# Substitutions in a minibinder against an LprI family protein

The target was a lysozyme inhibitor LprI family protein from Pseudomonadaceae.

Target sequence: MYRKSAATFFLAGAFAGVAHAASMKESICNSASNEGEMYQCLKHQLNTADSTLNKSYKTLVARYKNNGTQQAQGAKPQDIYLKKAQIAWIRFRDESCDFETYEAITGSGFGTIYTACLLEKTLERVNYLQWYVEHP

Starting binder sequence: MEIEELLEKFEEMEKTKNYSSSELFELFKEYIQILISADQVDEETREKYRELKKIFIRIFIKN

Co-folded model of the target and the binder:
Amino acid sequence: MYRKSAATFFLAGAFAGVAHAASMKESICNSASNEGEMYQCLKHQLNTADSTLNKSYKTLVARYKNNGTQQAQGAKPQDIYLKKAQIAWIRFRDESCDFETYEAITGSGFGTIYTACLLEKTLERVNYLQWYVEHP
Amino acid sequence: MEIEELLEKFEEMEKTKNYSSSELFELFKEYIQILISADQVDEETREKYRELKKIFIRIFIKN
């Protein structure tokens, strides 16, 4: 129940620009000097990654919509399977981060740790979808 | 810092509990860099990343 708001977050996200993973290793959040600054930076990075994820997802849905005519009895169009995979992935990400960060939940920096977990998994999913974007 | 060196440092910090808040925060920054690059490394390195994540969480909850 609490997690349904996170899924809706993708629909509300605006695609402003592309998060460029190429510069992330060297510049990401290294300028933060305290946990509050780290949280704000990670939140920004997550918002950017979410925007890229949504853009990549919509690109693939449009590409595969009705593209795979039902070839066998019971087969669905390819974009429908992608939609189901994405919904399942959102649940998987959120539950995985709940599991992985469980012991930190009472710590003052939990929000930061949790946001870092979401960012890690979201960047991984972005890379997965981007491979398909780049290989039509 | 190389992944093996970072792993040894995290393990030492967890075992000894001999570190300052600022030392912990600097290692947290290294941890974040590892997280955002994890998808671009081989499976052996990714396994060490998973170990680092668990150690960091354990250190964090003690503070």
């Amino acid at each position: 129940m609490y997690r349904k708001s996170a899924a809706t977050f993708f629909l509300a996200g605006a695609f402003a620009g592309v998060a460029h993973a190429a510069s992330m290793k060297e510049s990401i959040c290294n300028s933060a000097s305290n946990e509050g600054e780290m949280y704000q930076c990670l939140k920004h990075q997550l918002n950017t990654a979410d925007s890229t994820l949504n853009k990549s997802y919509k690109t693939l849905v449009a590409r595969y919509k009705n593209n795979g005519t039902q070839q066998a009895q019971g087969a669905k169009p390819q974009d429908i399977y992608l939609k189901k995979a994405q919904i399942a992935w959102i649940r998987f990400r959120d539950e995985s981060c709940d599991f992985e960060t469980y012991e930190a939940i009472t710590g003052s920096g939990f929000g930061t740790i949790y946001t870092a977990c979401l960012l890690e998994k979201t960047l991984e999913r972005v890379n997965y979808l981007q491979w398909y974007v780049e290989h039509p | 810092m190389e992944i093996e060196e970072l792993l040894e440092k995290f393990e030492e910090m967890e075992k000894t509990k001999n570190y300052s808040s600022s030392e912990l925060f600097e290692l947290f920054k290294e941890y974040i860099q590892i997280l955002i690059s994890a998808d671009q490394v081989d499976e052996e390195t990714r396994e060490k990343y998973r170990e680092l994540k668990k150690i960091f969480i354990r250190i964090f909850i003690k503070n």

All structures and binding outcomes here are predictions from modeled interfaces, not measurements.

## K29R/L35R

K29R/L35R was predicted to leave binding about the same as in the starting design. In binder helix 2, one substitution kept a positive charge and the other put a charge in place of a hydrophobic side chain. Neither sequence could be placed reliably on the target, and the start remained the working design.

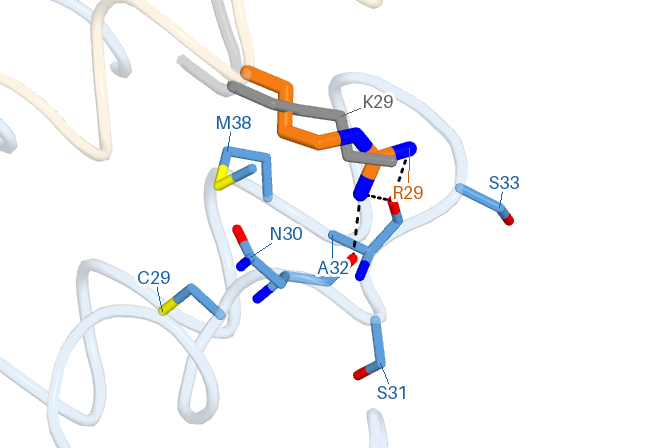
K29R near target N30, A32 and M38, with the old side chain gray, the new one orange and target residues blue. Dashes in these pictures mark polar contacts in a single prediction; some don't hold up in repeat predictions, and the text doesn't count them.

## F56L/I61R

F56L/I61R was predicted to stabilize the complex and became the working design. A defined binding mode emerged: on binder helix 3, L56 packed against target I113 and R61 formed a salt bridge with target E103. Either the smaller hydrophobic side chain or the charge pair could have helped seat the helix.

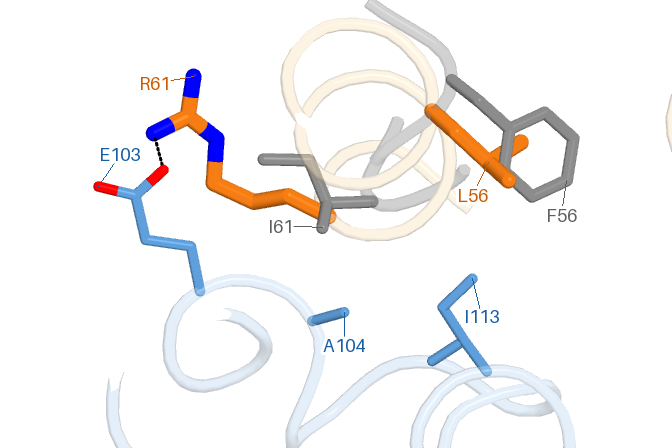
I61R and F56L with target E103, A104 and I113.

## Q33L/L35R/L56Y

The Q33L/L35R/L56Y variant was expected to be a weaker binder and was dropped. Binder Q33 had hydrogen-bonded to the backbone of target I28, which a leucine side chain cannot do. L35 had rested against target A116, L119 and E120, and L56 against target I113. Larger, more polar replacements may have suited these mostly hydrophobic spots poorly, though the variant's placement was uncertain.

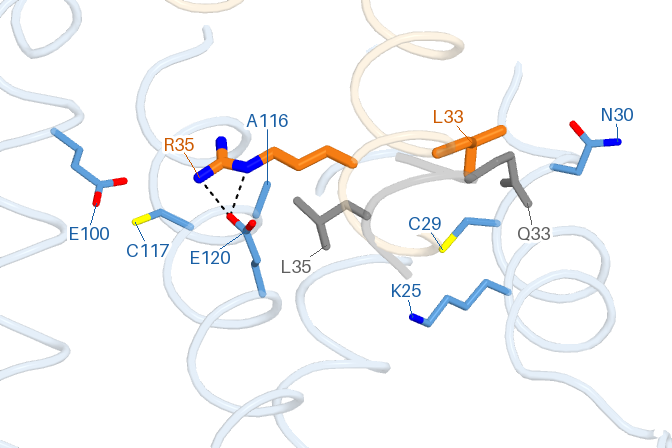
L35R and Q33L with target residues including K25, N30, A116 and E120.

## D39Q/N63Y

Predicted stability was essentially unchanged by D39Q/N63Y, so the working design stood. Both are binder loop positions. Q39 grazed target L123, E124 and N127, whereas D39 had no consistent partner. Y63 replaced a glancing contact with a backbone hydrogen bond to target S108, without evident benefit.

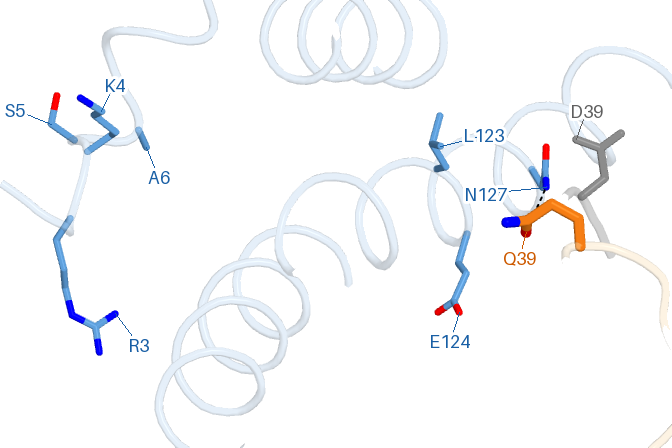
D39Q near target L123, E124 and N127.

## F25M/F28N

F25M/F28N was predicted to destabilize the complex greatly and was discarded. On binder helix 2, F25 had covered target residues A32 through E35 and M38, while F28 lay against target M38, T112 and I113. The variant had no dependable pose. Putting a small polar asparagine on that nonpolar patch was a plausible cause, although F25M may have contributed.

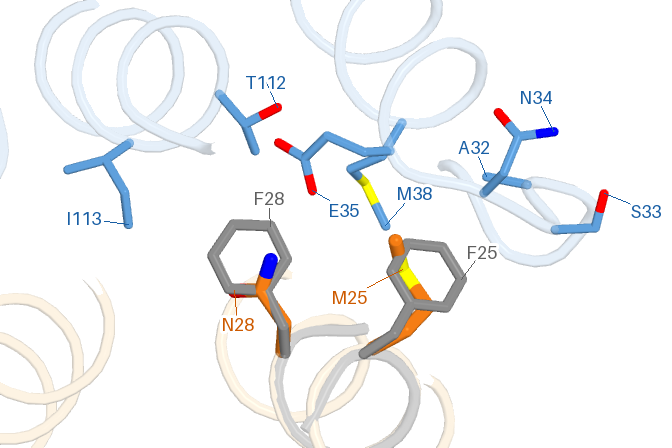
F25M and F28N with target A32 through E35, M38, T112 and I113.

## F10L/I57V

With F10L/I57V, the design was expected to be a stronger binder, and both substitutions were kept. Position 10, in binder helix 1, had no lasting target contact before or after. In helix 3, the shorter V57 still met target T101, E103 and A104 but no longer reached I113. These contacts did not explain the gain.

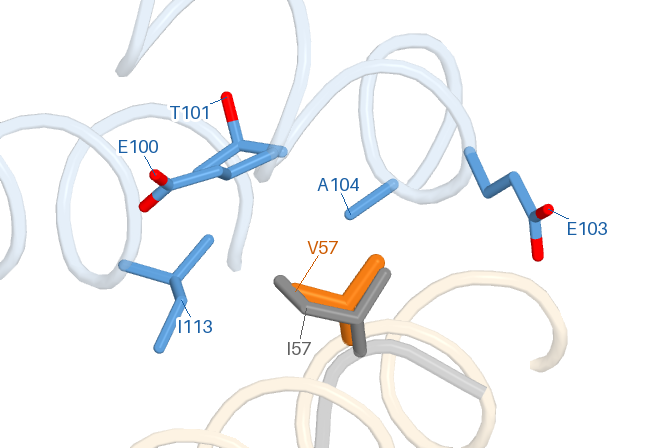
I57V beside target T101, E103, A104 and I113.

## A38F/D39A

A38F/D39A was expected to give a much weaker binder and was not kept. In this binder loop, A38 had made no regular target contact and D39 had only brushed target N127. So little contact could not account for the loss of a reliable pose; an effect on the loop's own shape was possible.

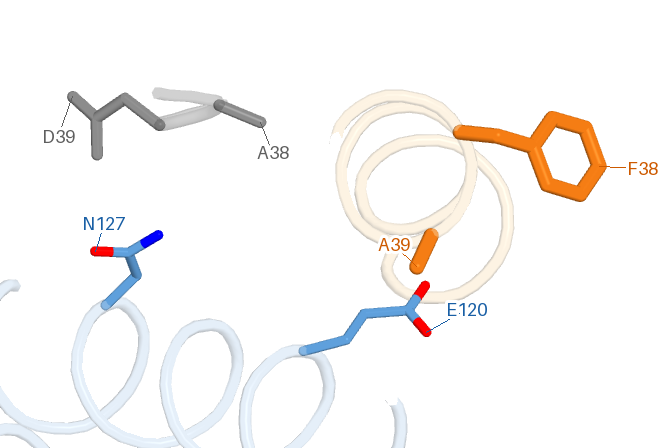
D39A and A38F overlaid on the earlier design's pose, near target E120 and N127.

## F25I/K29Y/K53R

A large destabilization was predicted for F25I/K29Y/K53R, which was set aside. Binder K29 had hydrogen-bonded to the backbone of target N30 and A32, next to the patch under F25, and K53 had formed salt bridges with target E100 and E120. Tyrosine lacks lysine's flexible amine, and arginine keeps the charge but changes its geometry. With three substitutions and no trustworthy pose, the cause stayed open.

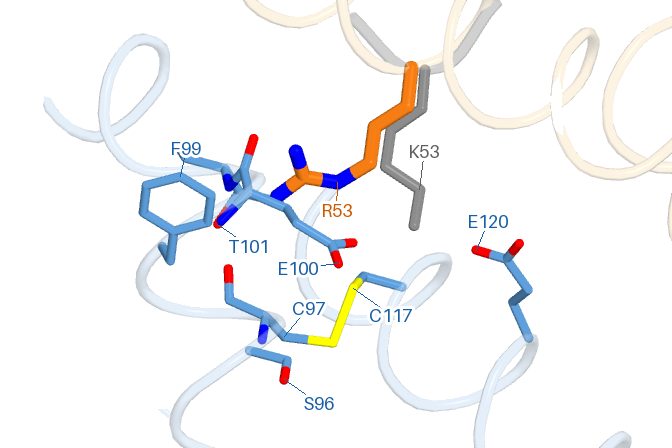
K53R laid onto the earlier design's pose, near target E100, C117 and E120.

## D39A/F60M/R61K

D39A/F60M/R61K was predicted to destabilize the complex severely and was dropped. Binder F60 had lain against target G109 and I113, where glycine's lack of a side chain may leave room for a flat ring. Lysine could in principle have preserved R61's salt bridge to target E103, but the variant could not be positioned with confidence. The loop substitution D39A was another suspect.

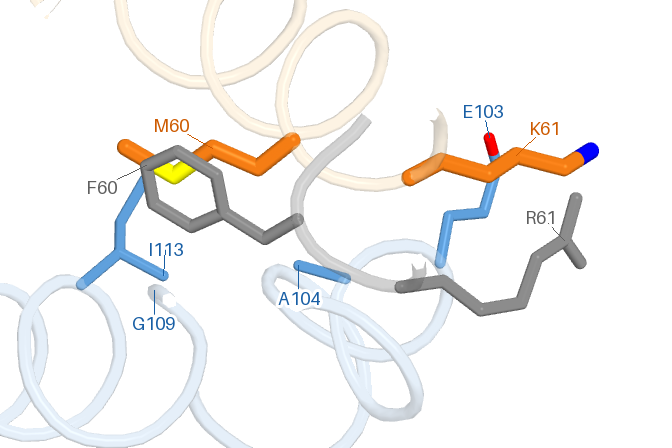
F60M and R61K with target E103, A104, G109 and I113.

## F25I/L35M/R50D

F25I/L35M/R50D was predicted to stabilize the complex and was carried forward. Binder I25 kept target N34, E35 and M38 while releasing A32 and S33. M35 met target L119 and E120, where leucine had met A116 and E120. Position 50 stayed out of contact.

Elsewhere on helix 2, F28 gained target L42, K29 packed against target A32, and I32 traded target M38 for I28. This suggested that the helix had settled into a better fit, though no single substitution could be credited.

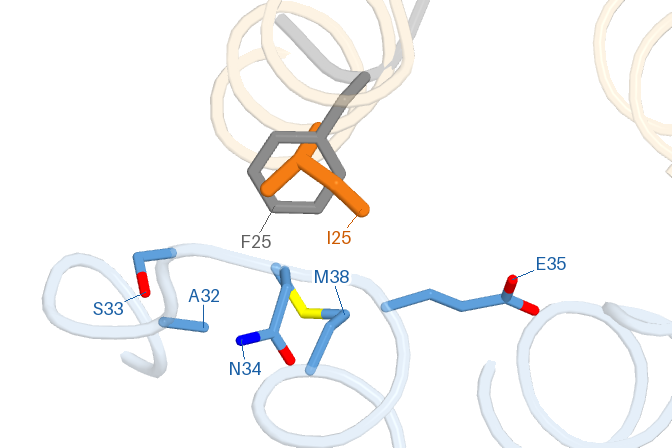
F25I against target A32 through E35 and M38.

## L56F/R61E

The L56F/R61E variant was expected to be a far weaker binder and was discarded. Binder R61 had paired with target E103, so glutamate probably replaced attraction with repulsion. L56 had only skimmed target I113, and restoring the bulkier phenylalanine may also have disturbed helix 3. No clear binding mode remained.

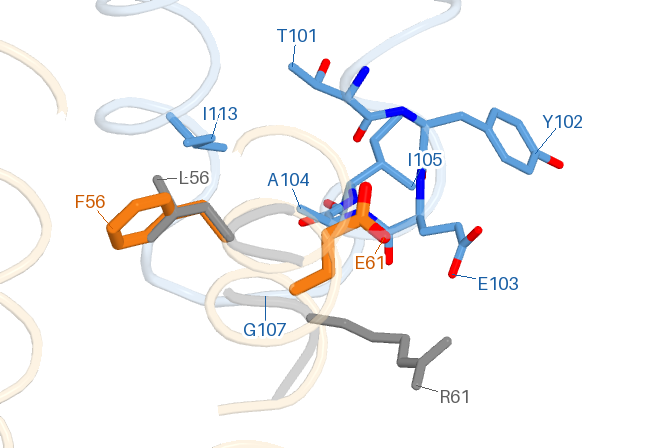
R61E and L56F superimposed on the earlier design's pose, near target E103, A104 and I113.

## S37G/K53M/R58D

S37G/K53M/R58D was predicted to destabilize the complex sharply and was not adopted. It removed the positive charges that had linked binder K53 to target E100 and E120, and R58 to target E103. Aspartate likely suited this acidic surface poorly. S37 had no steady partner, but glycine can loosen a helix. The variant's pose was unresolved.

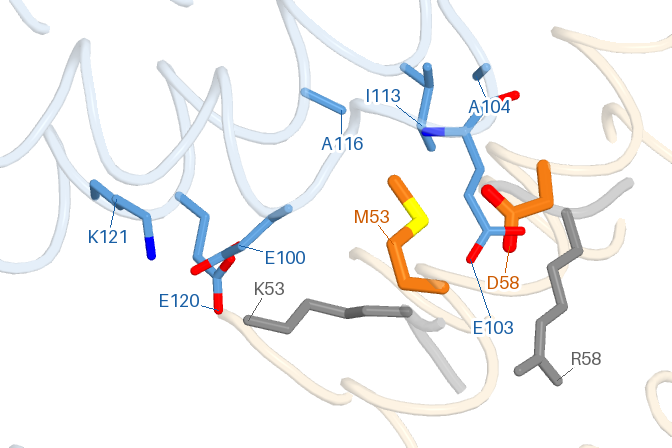
K53M and R58D on the earlier design's pose, with target E100, E103, E120 and K121.

## A38F/R61S

A stronger binder was expected from A38F/R61S, which became the working design. Binder F38, like alanine before it, made no sustained target contact. S61 still touched target E103 without the salt bridge, and V57 lost its contact with that glutamate. The contacts left the improvement unexplained, but indicated that this salt bridge was dispensable here.

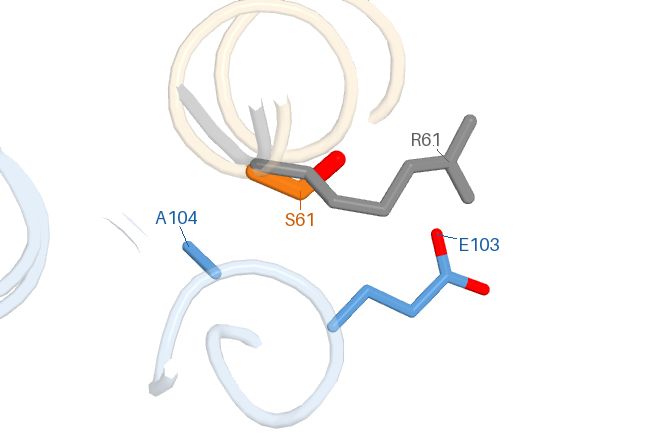
R61S beside target E103 and A104.

## Y49N/F60H

Y49N/F60H was predicted to make the complex much less stable and was dropped. Binder Y49 had packed against target E120 and hydrogen-bonded to it, across a distance asparagine probably could not span. F60 had covered target G109, T112 and I113, a surface likely less suited to polar histidine. With both helix 3 residues changed, no reliable placement was found.

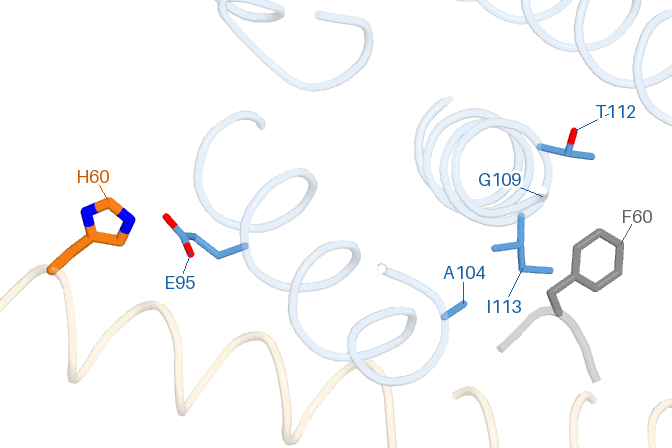
F60H overlaid on the earlier design's pose, near target G109, T112 and I113.

## M35Q/S37T

With M35Q/S37T, the design was expected to be a much weaker binder, and neither substitution was kept. Binder Q35 retained target E120 but lost L119. T37 packed more fully against target K25 than serine had, and K53 gained a salt bridge with target E100. Losing methionine's hydrophobic contact may have outweighed both additions.

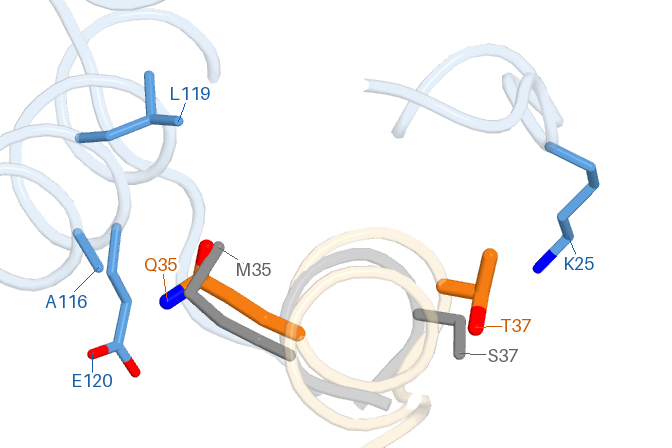
M35Q and S37T with target K25, A116, L119 and E120.

## D39A/E43A/S61R

D39A/E43A/S61R was predicted to destabilize the complex greatly, leaving the working design in place. Binder D39 and E43 had no consistent target partners, and S61 touched target E103, as arginine had earlier. The contacts did not explain why the pose became uncertain. Removing two acidic residues may have affected the binder itself.

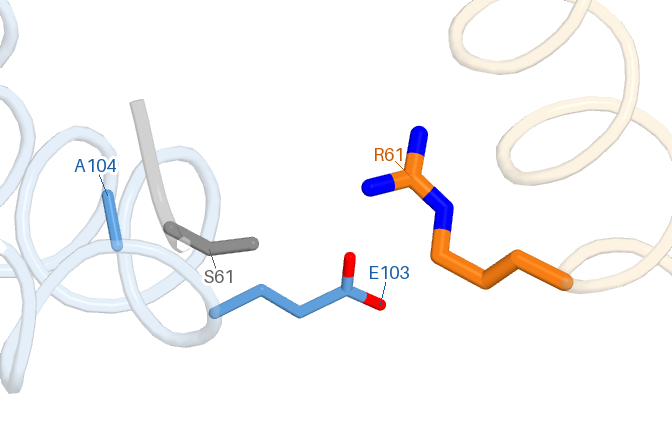
S61R laid onto the earlier design's pose, beside target E103 and A104.

## I36Y/D39A/N63M

I36Y/D39A/N63M was expected to yield a far weaker binder and was set aside. Binder I36 had packed against target I28, while N63 only grazed target T106 through S108. Like every earlier variant carrying D39A, this one lacked a dependable pose. That pattern cast suspicion on D39A, although it was never tested alone.

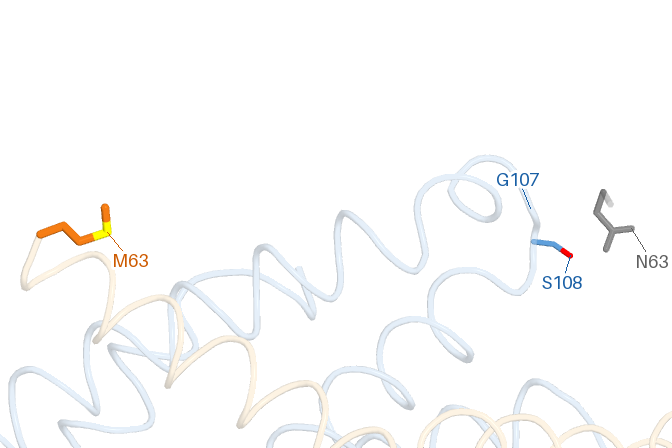
N63M on the earlier design's pose, near target G107 and S108.

## I36Y/S61R

I36Y/S61R was predicted to neither stabilize nor destabilize the complex appreciably, and was not adopted. Binder Y36 kept target I28, reached L119 and L123, and hydrogen-bonded to target Q45. Binder I25, F28 and I32 gained contacts with target M38, A116 and L42, respectively. R61 touched target E103 as serine had, with no salt bridge. The broader interface brought no predicted advantage.

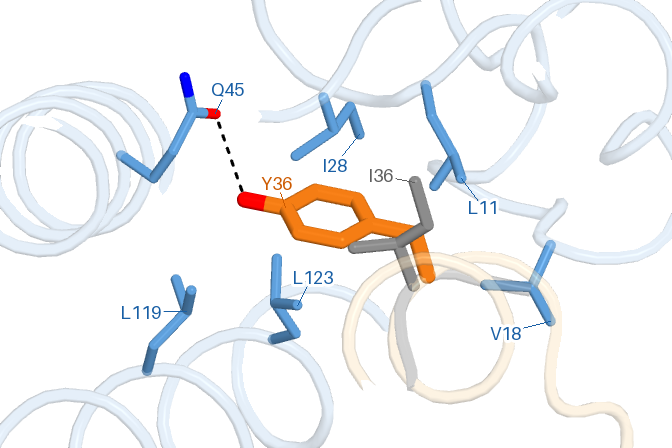
I36Y near target I28, Q45, L119 and L123, with the old binder laid onto the new pose.

## I36Y/Q40S

The I36Y/Q40S variant was expected to bind about as well as the working design, which was retained. Binder Y36 again added target Q45, L119 and L123, and the same helix 2 contacts appeared, while position 40 remained uninvolved. Tyrosine thus seemed tolerated at position 36, but its extra contacts again made no clear difference.

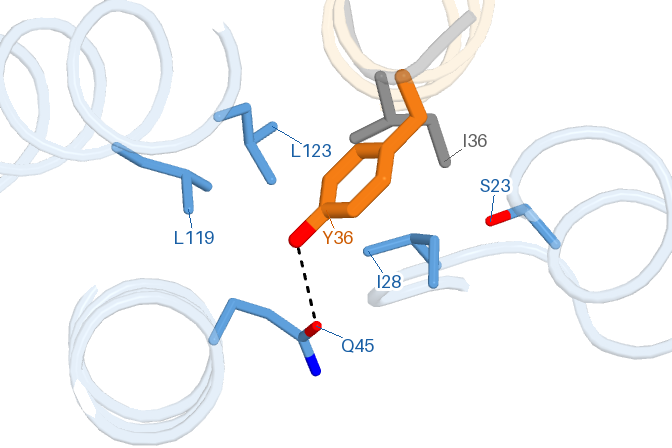
I36Y with target S23, I28, Q45, L119 and L123, the old binder superimposed on the new pose.

## The final design

The best design overall came from the A38F/R61S variant and differed from the start by F10L/F25I/L35M/A38F/R50D/F56L/I57V/I61S. It was expected to be a far stronger binder than the start, and its interface was modeled with confidence.

Final binder sequence: MEIEELLEKLEEMEKTKNYSSSELIELFKEYIQIMISFDQVDEETREKYDELKKILVRIFSKN

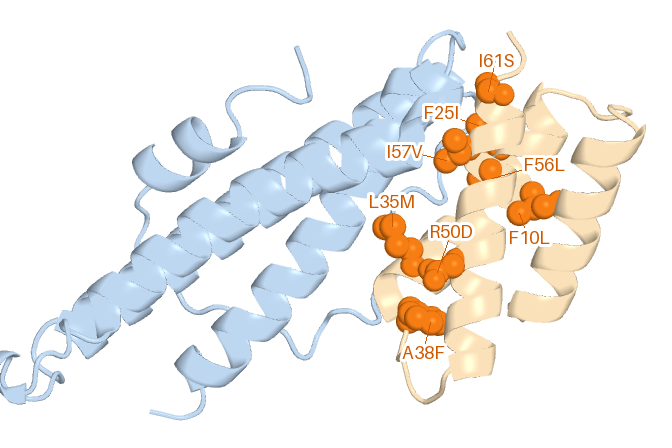
The final complex, with the target pale blue, the binder pale orange and side chains that differ from the start as orange spheres.

## What the predictions favored

On binder helix 2, the predictions favored a hydrophobic face: I25 against target N34 and E35, F28 against target M38, T112 and I113, I32 and I36 against target I28, and M35 against target L119 and E120. Binder K29 added hydrogen bonds to the target backbone at N30 and A32.

On helix 3, they favored Y49 as a hydrogen-bond partner and K53 as a positive charge for target E120, compact V57 against target T101, and aromatic F60 over target G109, T112 and I113. A small serine sufficed at position 61, beside target E103.

The changes to avoid, all inferred from combined substitutions, were polar residues at binder positions 28, 35 and 60, replacement of K29, Y49 or K53, acidic residues at 58 or 61 facing target E103, and alanine at loop position 39.